The target is a glutaredoxin family protein from a Chloroflexota bacterium. Its site is a patch of loops and neighbouring helices around a Cys-Pro-Trp-Cys motif, and the binder is an antibody Fv.

Target sequence: MSMKEVKIYSTPYCPWCKKTKKLLEDNGITYQDFDVAADRTAREEMISKAGQMAVPVIEIDGDFAIGYDEGWLTQKRGL

Starting design: VH: QVQLVQSGAEVKKPGASVKVSCKASGYTFTKYPTSWVRQAPGQGLEWMGVIIPGDDPYYAQKLQGRVTMTTDTSTSTAYMELRSLRSDDTAVYYCARDRFYILDVWGQGTTVTVSS VL: DIQMTQSPSSLSASVGDRVTITCRASEDISGMLSWYQQKPGKAPKLLIYAASKLHTGVPSRFSGSGSGTDFTLTISSLQPEDFATYYCQQSLSEFTFGQGTKLEIK

Backbone model:
């Protein structure tokens, strides 16, 4: 299993972001959390990389998921 | 066809409660949050909160614990209950499918009238 | 809260006119803005998301532009069915809507 960086672009007002973080934490997966409501640089990075203006955006190994996708997250981590 | 069908109009007295239902069809209900939005007569739109089926809702701060949002996944139905009704709660109440934080499909609306 | 201010609050126009409605956010929301159309007695209908992307089934005479704090909705050639109230909505934080712009037949 690659231990490559997991990035989450989120806001504090986002129930799907909370659910995504809990899934990762329950599986022992470390991630960087970028608050796009407070951090304009992170917001522009999210938009530039994923082409989406909605949270959560999850990046693993250069691949992106928009929104909560338990199946994609599980498959991407090799579970 | 994606569709949200809401329960019928309600007339209530101040202090009562109202519970509005919103039945979804044409999509996988558990994949999308449902938002609730209300509109007082002659006024704009006010977002009330959002619920992900099977999870805890997030309520707009201004409703001060007067609102409860729930789902029944076996019937693909979302519910919104507003308690301790006041005359300024008179409004049309909408449910809407929340797709990536945009409200792309709306119910027909439920008129709630609060009068003494 | 992020406050959304629309201009004008109402306007009158004729079929065939080009119409522009503006929306200003109280803080930078990048392009996290949607436009809705609402006809009397009906639910709102999504027109534009991500500031400029046309929702499926919406006529191409509708377009959106802007980023940051200043946004516009343009109807290039007004049709009879376009007389309605238009709302902008930000999605960066707790959703807030503009107060609406009522478009009436002249």
């Amino acid at each position: 299993m690659s231990m490559k960086e997991v990035k989450i672009y989120s806001t504090p007002y986002c129930p799907w972001c909370k659910k995504t973080k809990k899934l990762l934490e329950d599986n022992g997966i470390t991630y960087q959390d970028f608050d796009v409501a407070a951090d304009r640089t992170a917001r522009e990075e999210m938009i530039s990389k994923a082409g989406q203006m909605a949270v959560p955006v999850i990046e693993i190994d250069g691949d992106f998921a928009i929104g909560y996708d338990e199946g994609w997250l599980t498959q991407k981590r090799g579970l | 066809q994606v569709q949200l069908v809401q329960s019928g109009a309600e007339v209530k007295k101040p202090g009562a409660s109202v519970k509005v239902s919103c039945k979804a069809s044409g999509y996988t209900f558990t994949k999308y949050p449902t938002s609730w939005v209300r509109q007082a007569p002659g006024q704009g739109l006010e977002w009330m909160g959002v619920i992900i089926p099977g999870d805890d809702p997030y309520y707009a701060q201004k409703l001060q614990g007067r609102v409860t949002m729930t789902t029944d996944t076996s019937t693909s139905t979302a519910y919104m209950e507003l308690r301790s009704l006041r005359s300024d709660d008179t409004a049309v109440y909408y449910c809407a499918r929340d797709r990536f934080y945009i409200l792309d499909v709306w119910g027909q609306g439920t008129t709630v009238t609060v009068s003494s | 809260d992020i406050q959304m201010t629309q201009s004008p609050s109402s306007l009158s126009a004729s079929v065939g006119d080009r119409v522009t409605i503006t929306c200003r956010a109280s803080e930078d929301i990048s392009g996290m803005l949607s436009w809705y159309q609402q006809k009397p007695g009906k639910a709102p209908k999504l027109l534009i998301y991500a500031a400029s992307k046309l929702h499926t089934g919406v006529p191409s005479r509708f377009s959106g532009s802007g980023s940051g704090t200043d946004f516009t909705l343009t109807i290039s050639s007004l049709q009879p069915e376009d007389f309605a109230t238009y709302y902008c909505q930000q999605s960066l934080s707790e959703f807030t809507f503009g107060q609406g712009t009522k478009l009436e037949i002249k």

Residues are numbered sequentially along each chain, without an antibody numbering scheme. All structures and binding effects here are computed, and only experiments could confirm them.

## Round 1

With leucine in place of heavy-chain Ile52, arginine in place of light-chain Lys53 and tyrosine in place of light-chain Leu92, is predicted binding stronger than at the start? No, far weaker.

Ile52 rests on target Pro15 and Trp16, Leu92 rests on target Ala37 and Arg43, and Lys53 has no stable contact. The variant cannot be placed reliably on the target, so its contacts are unknown. Reshaping two packed side chains may spoil the fit, and the starting design stays.

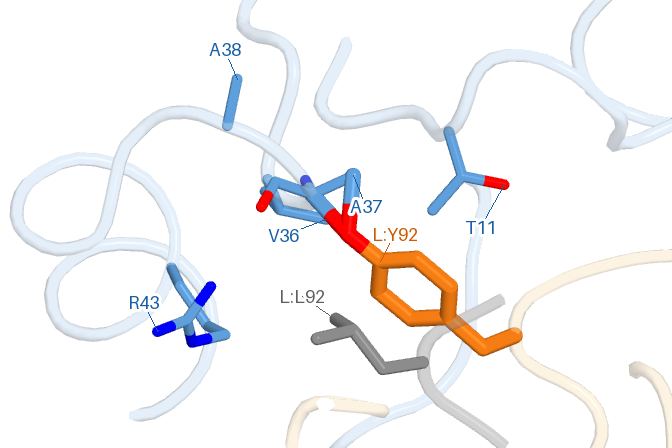
Tyrosine in place of light-chain Leu92 near target Ala37 and Arg43, with the old side chain gray, the new one orange and target residues blue. These views use one predicted model apiece and draw its polar contacts as dashes; only those that persist from model to model count as bonds in the text.

## Round 2

Is binding expected to be poorer with isoleucine in place of heavy-chain Tyr101, glutamate in place of light-chain Leu92 and asparagine in place of light-chain Ser93? Yes, poorer.

Tyr101 lies against target Cys14, Ala54 and Val55 and hydrogen-bonds to the Val55 backbone, while Ser93 meets target Tyr13. No dependable pose emerges. Losing the ring and putting a charge where Leu92 packs are both plausible costs.

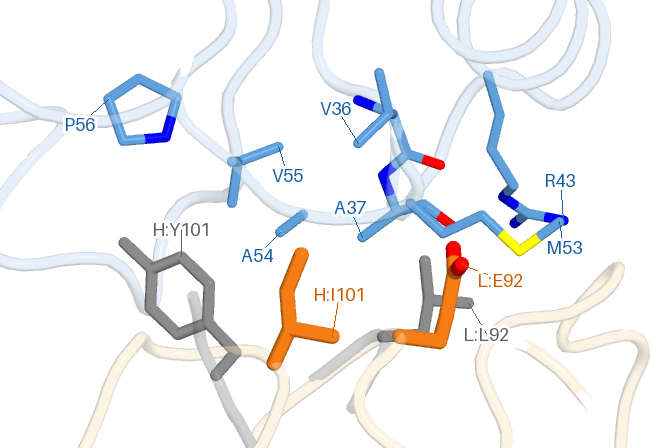
Isoleucine at heavy-chain 101 and glutamate at light-chain 92, laid over the earlier pose near target Val55 and Arg43.

## Round 3

How do histidine in place of heavy-chain Tyr101, arginine in place of light-chain Met32 and serine in place of light-chain Lys53 rate for predicted affinity? Strongly negative, most likely.

Met32 packs against target Met53, a nonpolar neighbour that probably suits arginine poorly, and histidine offers a smaller, more polar ring than tyrosine. With the variant's position uncertain, neither explanation can be checked.

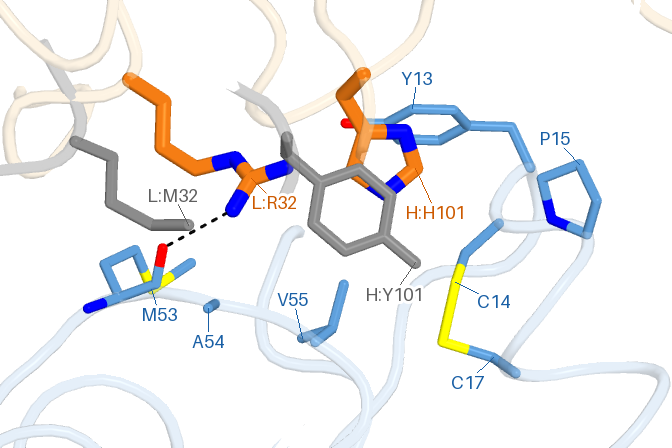
Histidine at heavy-chain 101 and arginine at light-chain 32, with target Cys14, Met53 and Val55.

## Round 4

Do phenylalanine in place of heavy-chain Tyr101, asparagine in place of light-chain Gly31 and threonine in place of light-chain Ser93 reduce predicted affinity? No, they raise it, and all three carry forward.

Phe101 gives up the hydrogen bond but stays against target Cys14 and Val55, while heavy-chain Phe100 picks up target Ala54. Asn31 grazes target Ile47 where glycine grazed Met53, and Thr93 keeps the contact with target Tyr13. The hydroxyl at 101 seems dispensable, though no single substitution can claim the gain.

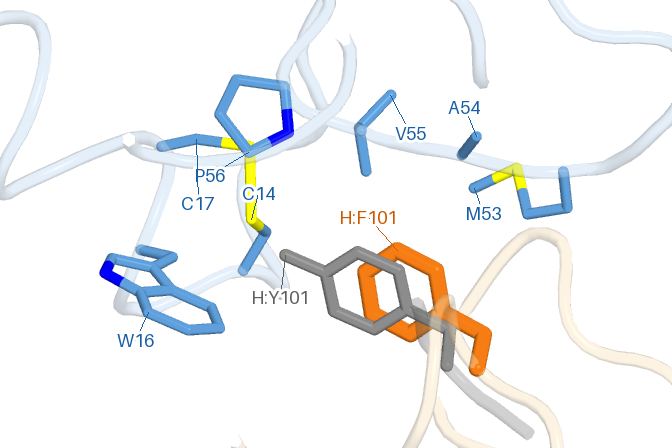
Phenylalanine in place of heavy-chain Tyr101, with target Cys14, Ala54 and Val55.

## Round 5

Are aspartate in place of light-chain Ser30 and tyrosine in place of light-chain Met32 tolerated without loss of predicted affinity? No, much is lost.

In the best design so far, Ser30 hydrogen-bonds to target Arg43 and Glu44, and Met32 lies on target Met53. The variant finds no convincing pose. Aspartate might be repelled by Glu44, and a rigid ring may not fit where flexible methionine does.

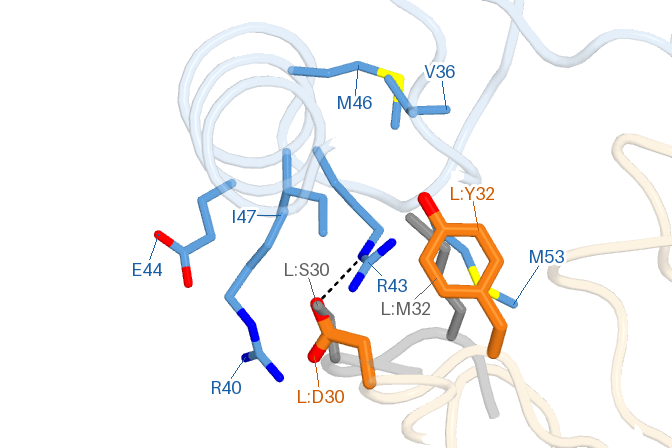
Aspartate at light-chain 30 and tyrosine at light-chain 32, with target Arg43, Glu44 and Met53.

## Round 6

Do histidine in place of heavy-chain Tyr58 and threonine in place of heavy-chain Ile102 help or harm predicted binding? They help, and both are kept.

His58 packs against target Tyr13 as tyrosine did, and position 102 has no lasting target contact before or after. The gains appear elsewhere: heavy-chain Phe100 reaches target Gln52, heavy-chain Phe101 meets target Ala54, and light-chain Asn31 hydrogen-bonds to the backbone of target Gly51. This suggests that the loops settle differently, through either substitution or both.

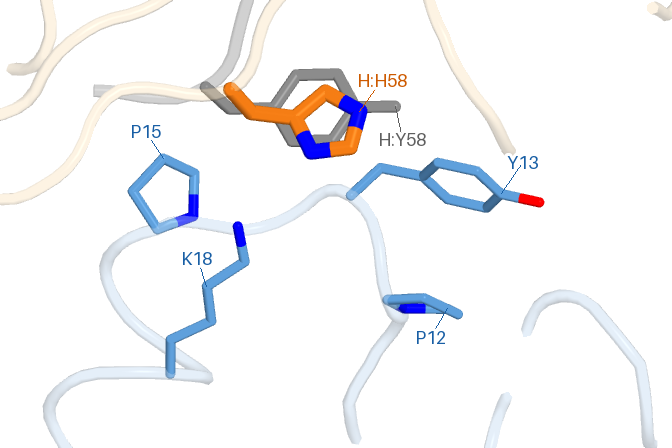
Histidine in place of heavy-chain Tyr58, beside target Tyr13 and Pro15.

## Round 7

With histidine in place of heavy-chain Phe100 and arginine in place of heavy-chain Phe101, is the variant a stronger predicted binder than the best design so far? No, far weaker.

Phe100 covers target Gln52 and Ala54, whereas histidine only brushes Ala54. Arg101 trades packing on target Cys14, Met53, Ala54 and Val55 for a hydrogen bond to the Tyr13 backbone. Light-chain Asn31 loses its bond, and heavy-chain Ile52 leaves target Lys19. One new polar contact apparently cannot repay so much lost packing.

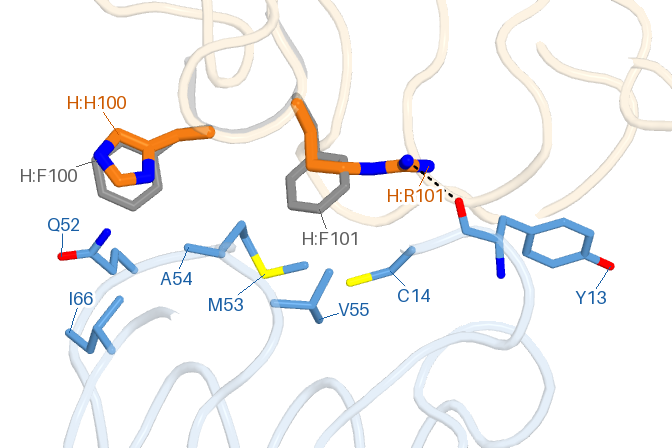
Histidine at heavy-chain 100 and arginine at 101, with target Tyr13, Ala54 and Val55.

## Round 8

Is the binder expected to bind less well with asparagine in place of heavy-chain Phe100, isoleucine in place of heavy-chain Phe101 and serine in place of light-chain Ala50? Yes, much less well.

Asn100 holds no target contact, Ile101 keeps only target Val55, and Ser50 loses alanine's faint touch on target Gly51 and Gln52. Light-chain Asn31 drops its hydrogen bond, and light-chain Met32 comes away from target Arg43 and Ile47. Being hydrophobic may not suffice at 101, since isoleucine covers less than the ring.

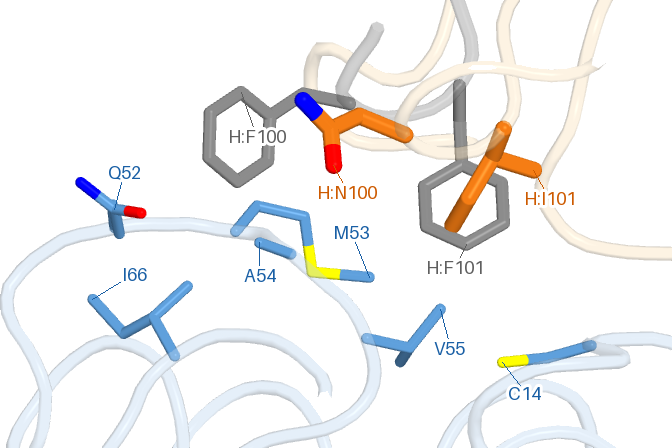
Asparagine at heavy-chain 100 and isoleucine at 101, with target Gln52, Ala54 and Val55.

## Round 9

In the light chain, are alanine in place of Ser30, arginine in place of Ser91 and glycine in place of Glu94 positive, negative or null for predicted affinity? Very negative, most likely.

Alanine cannot make Ser30's hydrogen bond to target Arg43, and glycine has no side chain to replace Glu94 against target Tyr13. Arginine adds bulk and charge where Ser91 skims target Met53. Any of these could matter, and the modelled complex is too uncertain to say which.

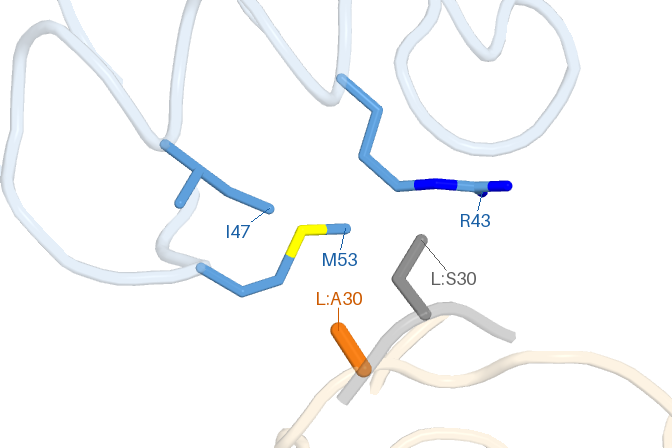
Alanine in place of light-chain Ser30, near target Arg43 and Ile47.

## Round 10

Do glutamate in place of heavy-chain Asp55 and threonine in place of light-chain Ile29 lower computed affinity? Yes, sharply.

Glu55 packs and forms a salt bridge with target Lys19, which aspartate now only grazes, while Thr29 loses a marginal contact with target Arg43. Other contacts appear with target Pro15, Lys18 and Met53, but heavy-chain Phe100 leaves Gln52 and Ala54, and heavy-chain Phe101 leaves Met53. The gains seem to count for less than this central packing.

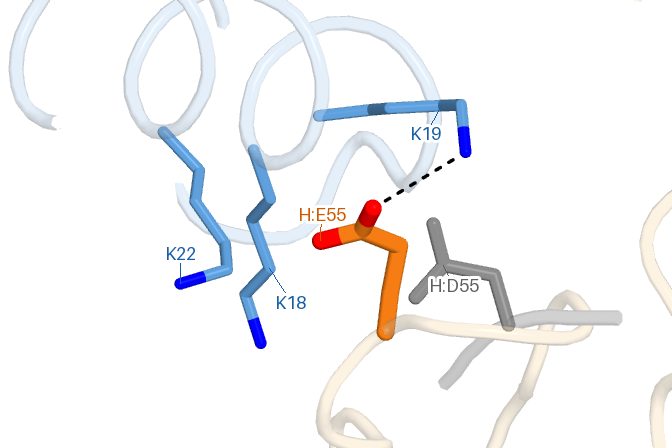
Glutamate in place of heavy-chain Asp55, with target Lys18, Lys19 and Lys22.

## Round 11

Can the binder take leucine in place of heavy-chain Phe101 and tryptophan in place of light-chain Asp28 without losing predicted affinity? No, the loss is large.

Asp28 forms salt bridges with target Arg40 and Arg43, which tryptophan cannot do, and leucine removes the ring from the patch around target Val55. No trustworthy pose results, perhaps because two anchors change at once.

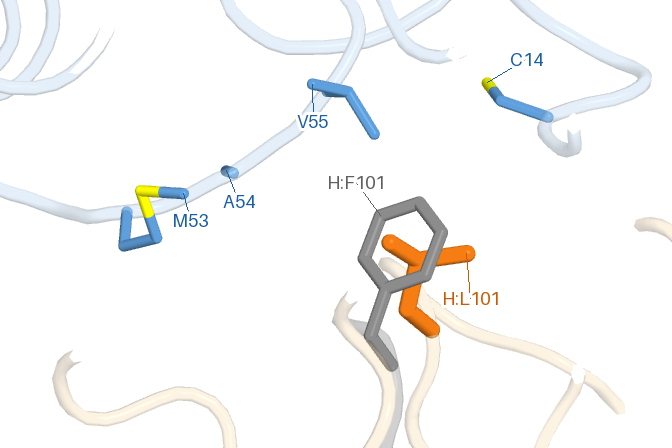
Leucine in place of heavy-chain Phe101, with target Cys14, Met53 and Val55.

## Round 12

Is predicted binding helped or harmed by tyrosine in place of heavy-chain His58, tryptophan in place of light-chain Ile29 and phenylalanine in place of light-chain Leu92? Harmed, badly.

The variant's placement is unresolved. Tyrosine at 58 packed on target Tyr13 in earlier designs, so suspicion falls more on the light chain. Its two new rings may crowd the area around target Arg43, which Leu92 packs against and Ile29 just reaches.

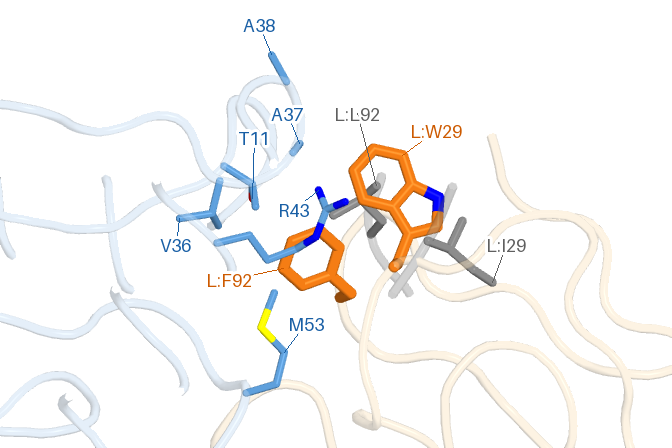
Tryptophan at light-chain 29 and phenylalanine at light-chain 92, with target Ala37 and Arg43.

## Round 13

Do valine in place of heavy-chain Asp56 and glutamate in place of heavy-chain Pro57 make a stronger predicted binder than the best design so far? Yes, stronger, and both carry forward.

Asp56 only skims target Pro15, whereas valine packs against Pro15 and Lys18. Position 57 goes from grazing Lys18 to hydrogen-bonding with it through the binder's backbone, so a salt bridge is not the evident explanation. Nonpolar packing and a loop freed of proline may both contribute. Light-chain Asp28 stops packing on target Arg40 but keeps its salt bridges.

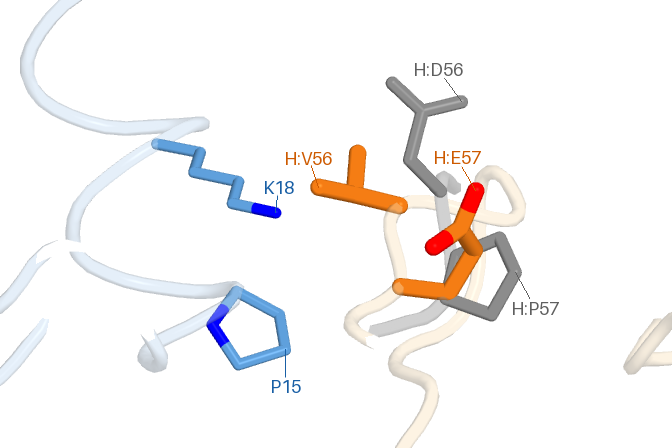
Valine at heavy-chain 56 and glutamate at 57, with target Pro15 and Lys18.

## Round 14

With phenylalanine in place of heavy-chain His58 and histidine in place of heavy-chain Phe101, is the variant expected to bind less well? Yes, less well.

Phe58 still lies against target Tyr13. His101 keeps target Cys14, Met53 and Val55 and adds a hydrogen bond to the Val55 backbone, but loses Ala54. The contacts change little, so they explain the drop only weakly. Burying a more polar ring may carry a cost.

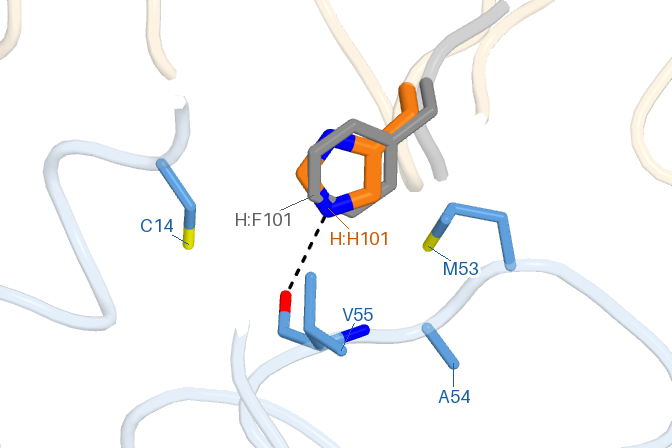
Histidine in place of heavy-chain Phe101, with target Cys14, Ala54 and Val55.

## Round 15

How do arginine in place of heavy-chain Ile52 and serine in place of light-chain Asp28 rate for computed affinity? Heavily negative, most likely.

Ile52 packs against target Pro15, Trp16 and Lys19, so arginine would bring positive charge to a nonpolar spot beside a lysine. Serine gives up the charge that pairs with target Arg40 and Arg43. These remain inferences, as no reliable pose is found.

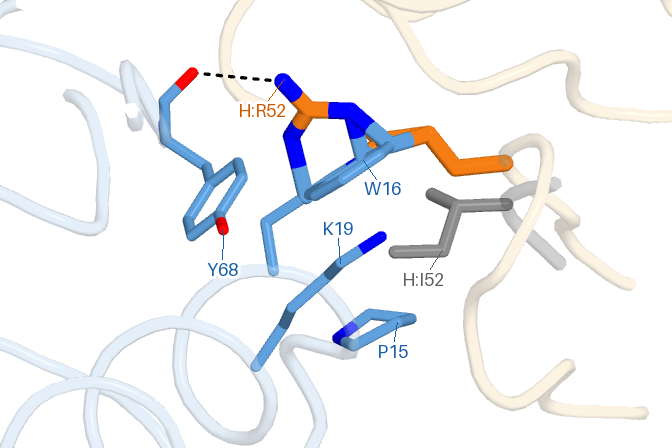
Arginine in place of heavy-chain Ile52, with target Pro15, Trp16 and Lys19.

## Round 16

Do aspartate in place of heavy-chain Phe100, histidine in place of heavy-chain Phe101 and serine in place of light-chain Lys53 reduce predicted affinity? Yes, they reduce it.

Asp100 leaves target Gln52 and Ala54, and His101 bonds to the target Val55 backbone without phenylalanine's packing. Ser53 loses a passing contact with target Gly51. Light-chain Asn31 loses its hydrogen bond, and light-chain Met32 parts from target Arg43 and Ile47. As in round 8, the two heavy-chain rings may be supporting nearby light-chain contacts.

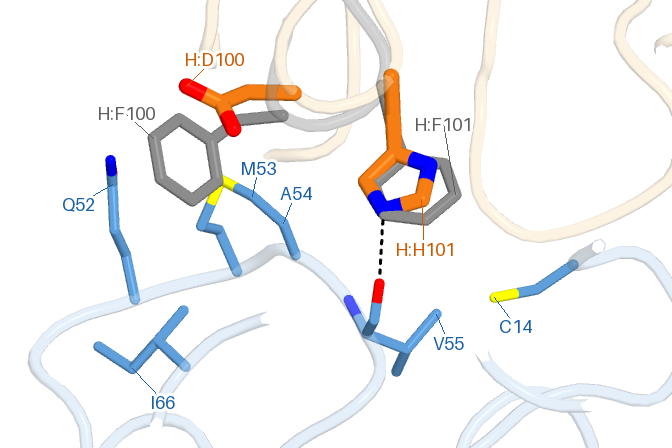
Aspartate at heavy-chain 100 and histidine at 101, with target Gln52, Ala54 and Val55.

## Round 17

Are tyrosine in place of heavy-chain His58, tyrosine in place of heavy-chain Phe101 and serine in place of light-chain Thr93 tolerated without loss of predicted affinity? Yes, it is about unchanged, and the best design so far stays.

Tyr58 adds target Pro12 to its contact with Tyr13, and Ser93 still meets Tyr13. Tyr101 exchanges packing on target Cys14 for the Val55 backbone hydrogen bond. All three restore starting residues, hinting that the earlier gains owe more to the other retained substitutions, though opposing effects could cancel here.

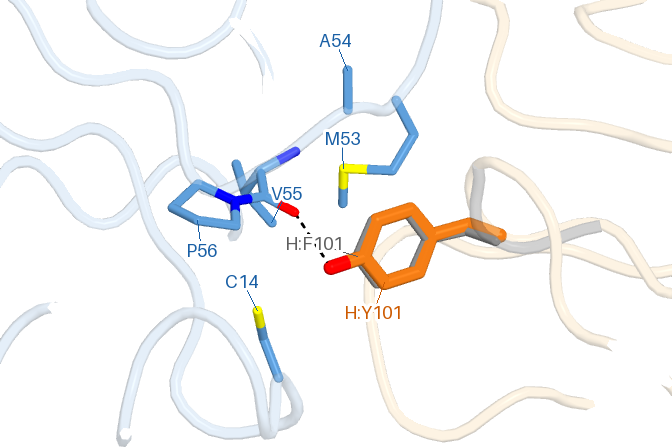
Tyrosine in place of heavy-chain Phe101, with target Met53, Ala54 and Val55.

## What the predictions favor

The overall best is the round 13 design, predicted to bind far better than the start, with a confidently modelled interface. It carries heavy-chain Val56, Glu57, His58, Phe101 and Thr102, and light-chain Asn31 and Thr93.

Final design: VH: QVQLVQSGAEVKKPGASVKVSCKASGYTFTKYPTSWVRQAPGQGLEWMGVIIPGDVEHYAQKLQGRVTMTTDTSTSTAYMELRSLRSDDTAVYYCARDRFFTLDVWGQGTTVTVSS VL: DIQMTQSPSSLSASVGDRVTITCRASEDISNMLSWYQQKPGKAPKLLIYAASKLHTGVPSRFSGSGSGTDFTLTISSLQPEDFATYYCQQSLTEFTFGQGTKLEIK

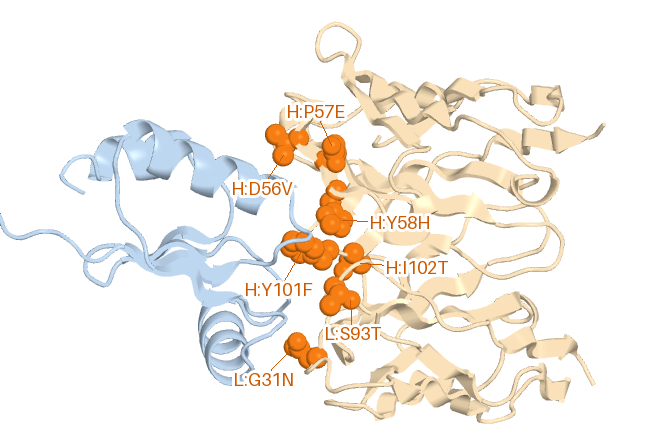
The final complex, with the target pale blue, the binder pale orange and side chains that differ from the start as orange spheres.

At the centre, the predictions favor phenylalanine at heavy-chain 100 and phenylalanine or tyrosine at 101, covering target Cys14 and Gln52 through Val55. Around target Pro15, Trp16 and Lys18, they favor compact nonpolar side chains such as heavy-chain Ile52 and Val56, with a backbone hydrogen bond from 57. Target Tyr13 accepts histidine or tyrosine at heavy-chain 58 and serine or threonine at light-chain 93, alongside light-chain Glu94.

Toward target Arg40 and Arg43, the favored light chain offers acidic Asp28, hydrogen-bonding Ser30, and nonpolar Met32 and Leu92, while Asn31 reaches the target Gly51 backbone.

Because every substitution is tested in combination, these preferences are provisional. The predictions disfavor polar or aliphatic replacements for the central rings, large rings at light-chain 29, 32 or 92, arginine in the nonpolar contacts, and trading central packing for an extra hydrogen bond or salt bridge.